Scientist: The target is a glycerophosphoryl diester phosphodiesterase from Euryarchaeota, possibly just one domain of it.

The target sequence is MFIIGHRGARAVAPENTLAALKDGMACADYVEVDVRQTEDGTLVTVHDPTVDRTTSGHGAVGALSLDEVRRLDAGEGEQIPTFEEVLDLVLKRCGLVVEIKEVGIEAAVCEAVREHGTDGVLVVSFYPSSLEVVREILPQVKTGLIFSRPLEDPIGLALSVGAGVLLPRVDRLGRDLVVQAHAHYLHVVPWVLNTEGEVRRAAAMGADGFATDDPCAARRWVEALLAVEAGR

The starting minibinder, 85 residues long, is MSEYERLVRRYGPETVAFFVRYGRRNAEHLGYRDPRLVSVTAERMPSGRVNYRFRFSAIDADGRTVPSKLIVSARAVELLYENKQ

Computed backbone of the complex, before any changes:
Amino acid sequence: MFIIGHRGARAVAPENTLAALKDGMACADYVEVDVRQTEDGTLVTVHDPTVDRTTSGHGAVGALSLDEVRRLDAGEGEQIPTFEEVLDLVLKRCGLVVEIKEVGIEAAVCEAVREHGTDGVLVVSFYPSSLEVVREILPQVKTGLIFSRPLEDPIGLALSVGAGVLLPRVDRLGRDLVVQAHAHYLHVVPWVLNTEGEVRRAAAMGADGFATDDPCAARRWVEALLAVEAGR
Amino acid sequence: MSEYERLVRRYGPETVAFFVRYGRRNAEHLGYRDPRLVSVTAERMPSGRVNYRFRFSAIDADGRTVPSKLIVSARAVELLYENKQ
């Protein structure tokens, strides 16, 4: 199973910061960021629609200029990164998972990814319409469909928008989902797995990878699992 | 000549129609009804980059007329156009 560092390494450093990404890159195969757009059109990495939970500031990301966003303390003296800064740090060193958090920013994400390169980039969203826009503008980039609620036909929905990856919340993961996804050449990558037991269960179900808040702990669990299989 | 008409002349009606539909879908996703394109304007950024602002008029849940927008760079418009050539 490959390892995705959720918001970089959310358990280790301030989420969606360059520090968290550096920590995640030490042990993960991919690092993941959440992308939103400022009032003046710049892509930045923030999970929530507001800055209130993760920074010294208040207000909606979409109501703040880049300059206002850049003045905020995102924890431990970190700034909120621009998406361009994330691409510069991560690409050619580690894989990058890009979550589109809002509709209407897909074209900007595609432009930035195109300029830096699509190799090792996976664009993901809860919104199938966002994945359709990405396919139209940047067909060479791989995409994934995230879901947390039970879907009637998650495989059919992913295929209809050209997504190659299903990213179920861990409580939506099941052996039948994995078997059916693999029969259609789809990868299954649950989120968020933060215990050795969760990682062992996902491996037993045939998951292809997983997102975690602590990539270095997860690396040890994956290596321990592989050592048991090899050593007996 | 309007910026909408300039875009249609440069990139063709099909490319521009994609961004109009994209902006309408964005408004509908936010819970708005009957989004209609009002204008397109070109905005020059300090970096020298050009952004297009597609402005829509729509109806909110209370029946009020509200603005909605889609902002795309000229580079993103060109990327879609090139992919379809």

What is the site like?

Colleague: It is largely helical, with glutamates such as E106, E111 and E136 surrounding nonpolar V103, A107 and I137. The binder meets it with helices 2 and 3 and nearby strands. Every structure and outcome we discuss is computed, not measured.

Scientist: Is predicted binding diminished in the binder's N26→R + I71→V mutant?

Colleague: No, it is greatly enhanced. In helix 2, N26 only rests on target V103, whereas arginine hydrogen-bonds to that backbone and also reaches G104. In strand 3, V71 loses a faint touch on G104. Arginine is the likelier contributor, though untested alone. Both changes carry forward as the running best.

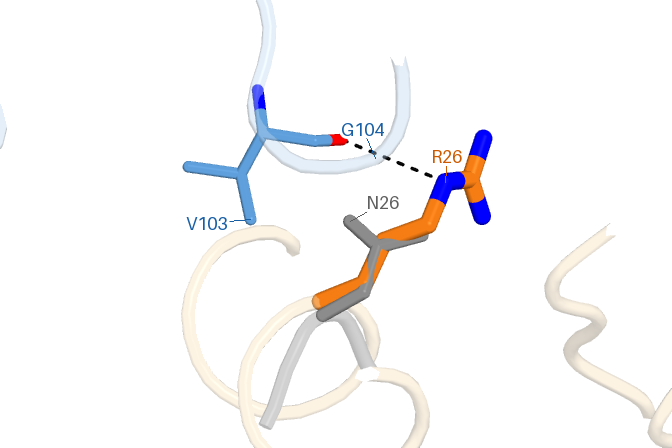
N26→R beside target V103 and G104, with the old side chain gray, the new orange and target residues blue. Each close-up shows one of several predicted models, with close polar atoms joined by dashes; some don't hold up in repeat predictions, and the text doesn't count them.

Scientist: Does Y22→Q + K84→R bring stronger predicted binding than the running best?

Colleague: No, it roughly matches it, so neither is kept. Helix 2's Y22 hydrogen-bonds to target E106 and the A107 backbone; glutamine merely grazes V133. New salt bridges, from binder R84 to target E136 and binder R26 to target E102, may compensate.

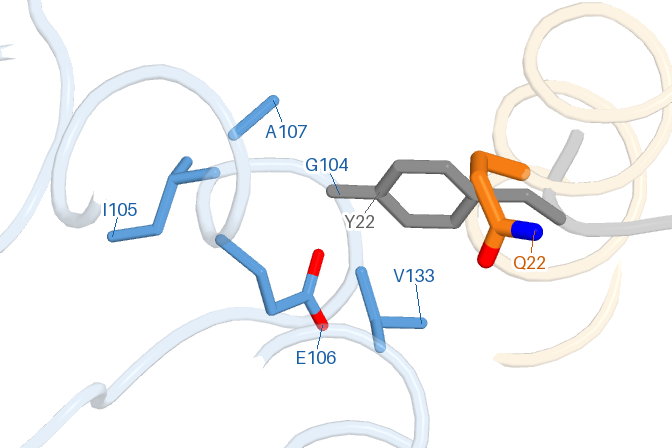
Y22→Q with target G104, E106, A107 and V133.

Scientist: Is the binder predicted to bind better with F18→M + F19→M?

Colleague: No, far worse. In helix 2, M18 keeps target E136 but loses V133, and M19 loses a slight contact with I137. Binder Y22 also gives up its bonds to target E106. Flexible methionines may support this face less well than rings.

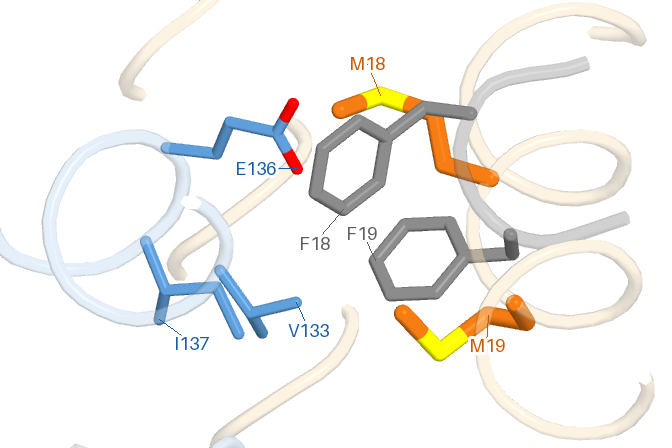
F18→M + F19→M with target V133, E136 and I137.

Scientist: Does Y22→F + D34→S weaken or strengthen the modelled association?

Colleague: It weakens it greatly. Phenylalanine keeps most of the packing but, lacking a hydroxyl, loses the hydrogen bonds to target E106 and A107. Yet glutamine loses those too and is tolerated. Perhaps a purely nonpolar ring suits that polar spot poorly, or the loop change at 34 matters despite making no lasting target contact.

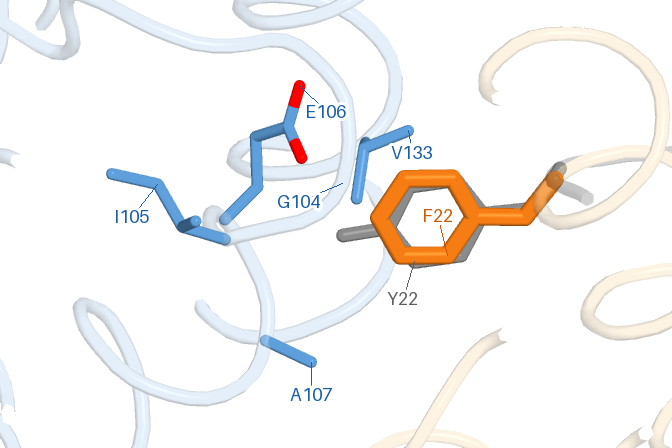
Y22→F with target G104, E106, A107 and V133.

Scientist: Would you classify Y22→K + N83→S as affinity-enhancing, affinity-reducing or neutral?

Colleague: Strongly affinity-reducing, by prediction. The changes remove Y22's ring and helix 3's N83, which hydrogen-bonds to the target backbone at E136 and I137. No reliable binding arrangement emerges, so the new contacts are unknown.

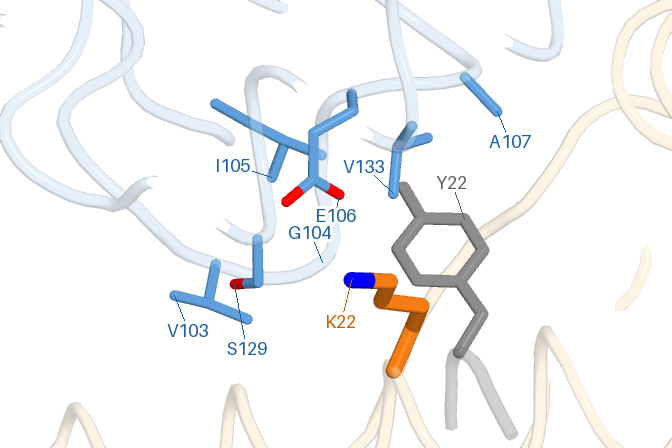
Y22→K with target G104, E106, A107 and V133.

Scientist: Is predicted binding diminished with Y22→Q + L80→Y?

Colleague: No, it is enhanced, and both changes join the running best. Glutamine again sheds Y22's contacts, while helix 3's Y80 only brushes target E136 and I137, where leucine leaned on E136. The gain may come indirectly from binder R25, which now pairs with target E106, hydrogen-bonds to S129 and lies against V103.

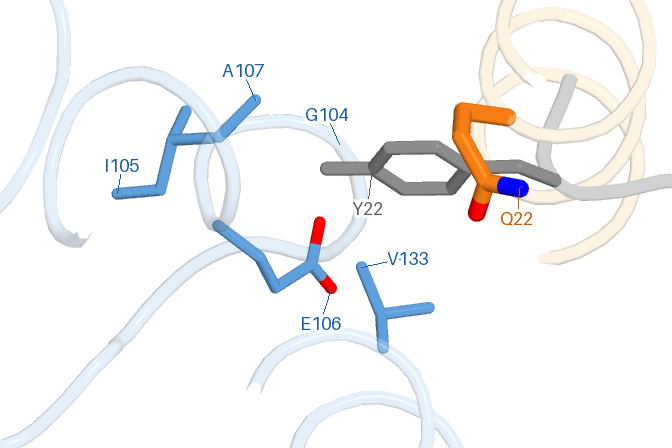
Y22→Q with target G104, E106, A107 and V133.

Scientist: Does F18→R + L79→F give stronger predicted binding than the running best?

Colleague: No, binding weakens sharply, with no trustworthy placement of the binder. F18 and helix 3's L79 both cover target I137, and L79 also meets C110 and R114. A charge or a bulkier ring may fit that patch badly.

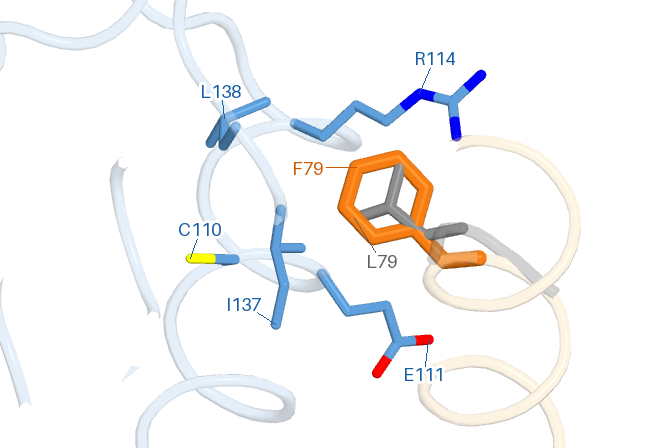
L79→F with target C110, R114 and I137.

Scientist: Does the modelled binder do better with R26→F + R53→M?

Colleague: No, much worse. F26 retains only packing on target G104, losing the E102 salt bridge and the V103 backbone bond. In strand 2, M53 loses arginine's grip on target E39. Both remove positive charge facing acidic loops, a plausible cost.

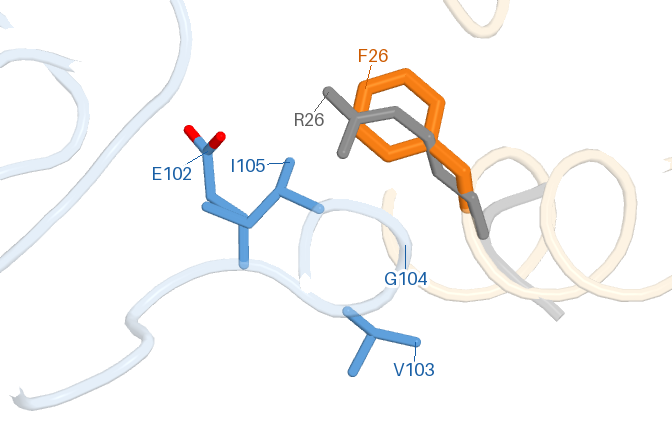
R26→F with target E102, V103 and G104.

Scientist: Does F18→L + S73→H weaken or strengthen the predicted association?

Colleague: It weakens it severely, leaving the binder's position uncertain. Leucine offers less surface than F18 for target E136 and I137, and histidine may crowd the spot where strand 3's S73 hydrogen-bonds to target E111. Either could be responsible.

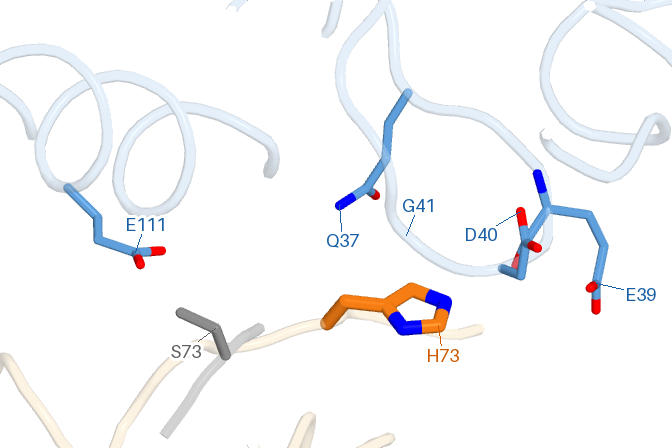
S73→H laid onto the earlier design's pose, with target Q37, G41 and E111.

Scientist: Is V71→Q + L79→S expected to be affinity-enhancing, affinity-reducing or neutral?

Colleague: Affinity-reducing. Q71 adds a hydrogen bond to the target's E39 backbone, and S79 one to E111. But leucine's packing on C110, R114 and I137 disappears, and binder R49 and S73 both let go of E111. The new bonds apparently don't repay those losses.

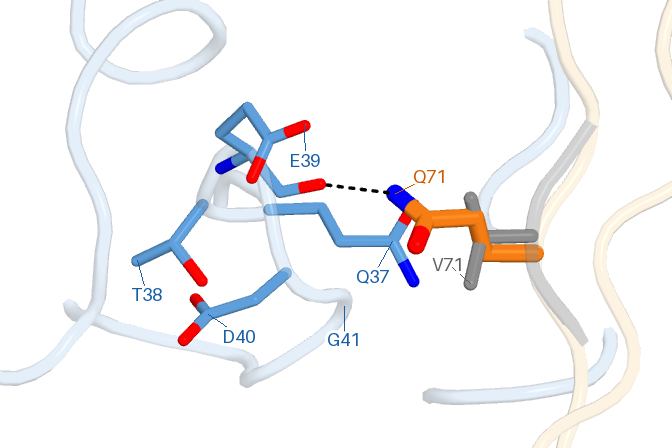
V71→Q with target Q37, E39 and G41.

Scientist: Is predicted binding diminished with R53→Q + K84→S?

Colleague: Yes, greatly. R53 forms a salt bridge with target E39, and helix 3's K84 one with E136. Neither neutral replacement holds a contact, which suggests that polarity alone cannot stand in for both long, charged side chains.

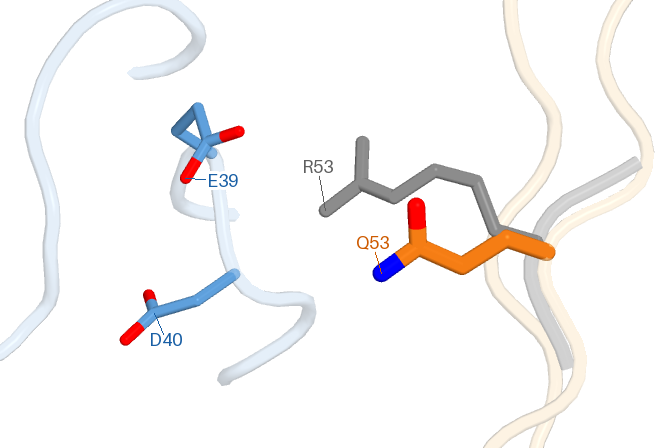
R53→Q with target E39 and D40.

Scientist: Does M45→L + S73→R bring stronger predicted binding than the running best?

Colleague: No, it is much weaker. R73 replaces serine's hydrogen bond with salt bridges to target E84 and E111, but binder R49 loses E111, so the arginines may compete. In strand 1, L45 loses only a marginal contact with target D40.

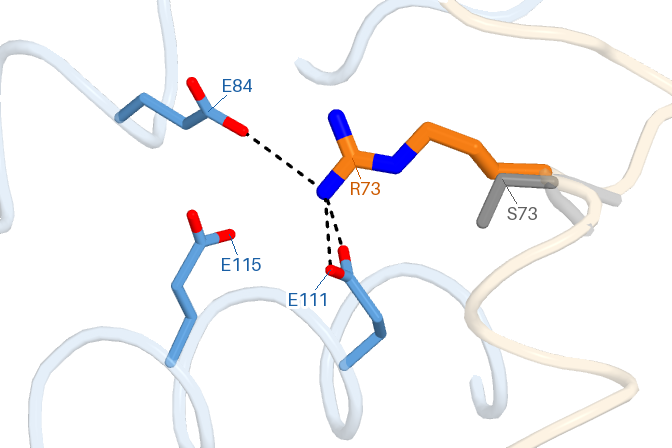
S73→R with target E84, E111 and E115.

Scientist: Is the binder expected to bind better with R25→L + R75→Q?

Colleague: No, far worse. Leucine cannot reproduce R25's bonds to target E106 and S129, and only skims V103. In helix 3, Q75 still lies against target E111 but loses the E115 salt bridge. Lost charge pairing is again a likely reason.

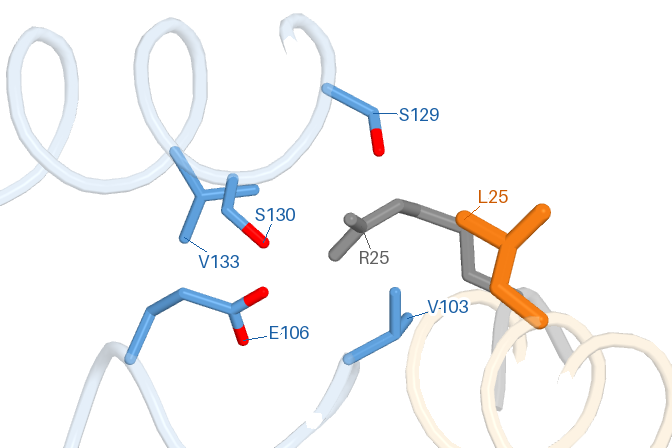
R25→L with target V103, E106 and S129.

Scientist: Does R25→K + V71→A weaken or strengthen the modelled association?

Colleague: It weakens it greatly. Lysine keeps the charge yet loses target E106 and S129, hinting that arginine's broad, multi-donor tip matters. Alanine also loosens valine's hold on target Q37 and G41, and binder R53 loses E39, so the blame may be shared.

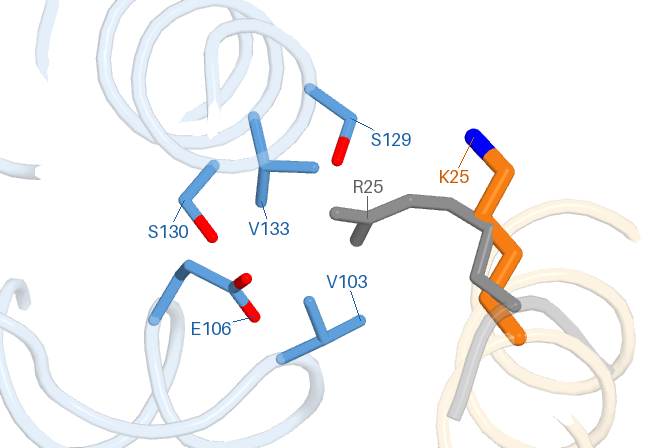
R25→K with target V103, E106 and S129.

Scientist: How would you classify the predicted effect of N51→L + V71→I on affinity?

Colleague: Affinity-enhancing, and both enter the running best. The restored isoleucine sits against target D40 and G41, whereas valine has G41 and a backbone bond to Q37. Strand 2's L51, like asparagine, hardly reaches D40. Fuller packing may help, with binder Y80 also settling onto target E136. Binder R53 loses E39 here, so that bridge seems dispensable.

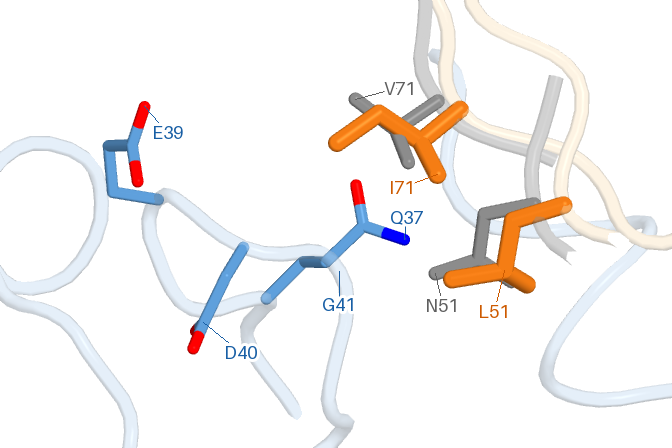
N51→L + V71→I with target Q37, D40 and G41.

Scientist: Is predicted binding diminished with F19→L + R26→I?

Colleague: Yes, greatly, and the binder docks differently. R26's bonds to target E102 and V103 vanish, leaving I26 just grazing A203 and A204, while L19 meets L226 instead of A107. This fits R26 being an anchor, though F19 changes too.

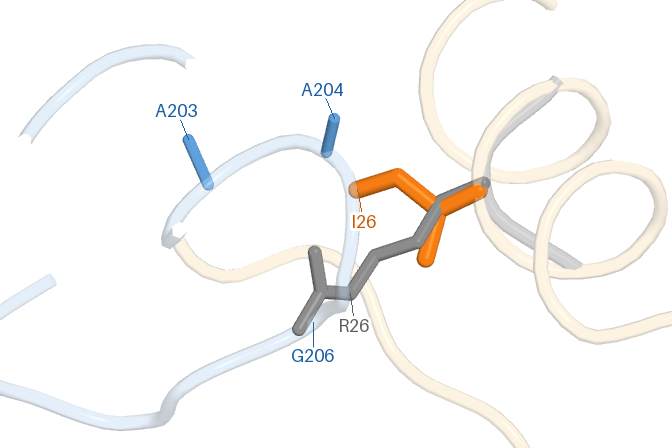
R26→I with target A203, A204 and G206, the old binder laid onto the new pose.

Scientist: Which design is best overall?

Colleague: The one carrying Y22→Q + N26→R + N51→L + L80→Y, with position 71 back to isoleucine. It is predicted to bind far better than the start, with a confidently modelled interface.

Its sequence is MSEYERLVRRYGPETVAFFVRQGRRRAEHLGYRDPRLVSVTAERMPSGRVLYRFRFSAIDADGRTVPSKLIVSARAVELYYENKQ

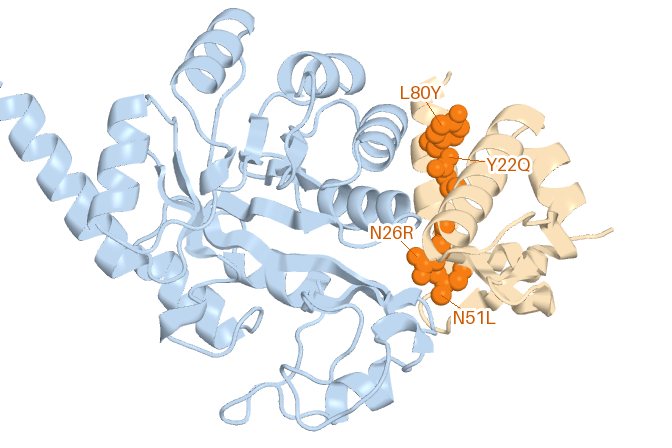
The final complex, with the target pale blue, the binder pale orange and side chains differing from the start as orange spheres.

Scientist: What does this target want from a binder?

Colleague: The predictions favor nonpolar packing ringed by positive charge, though paired changes leave individual credit uncertain. Binder R25 and R26 engage target E106, S129, E102 and the V103 backbone. Binder R49, K69, R75 and K84 pair with target E111, E39, E115 and E136, respectively. Binder F18, L79 and Y80 cover target I137, while I71 rests on the target's D40 and G41. Polar binder residues add hydrogen bonds: H29 to target Y127, small S73 to E111, and N83 to the E136 backbone.

They disfavor replacing arginine at 25 or 26, swapping out F18 or L79, enlarging S73, and putting phenylalanine or lysine at 22, where glutamine is accommodated. An extra salt bridge promises little if it displaces an existing one.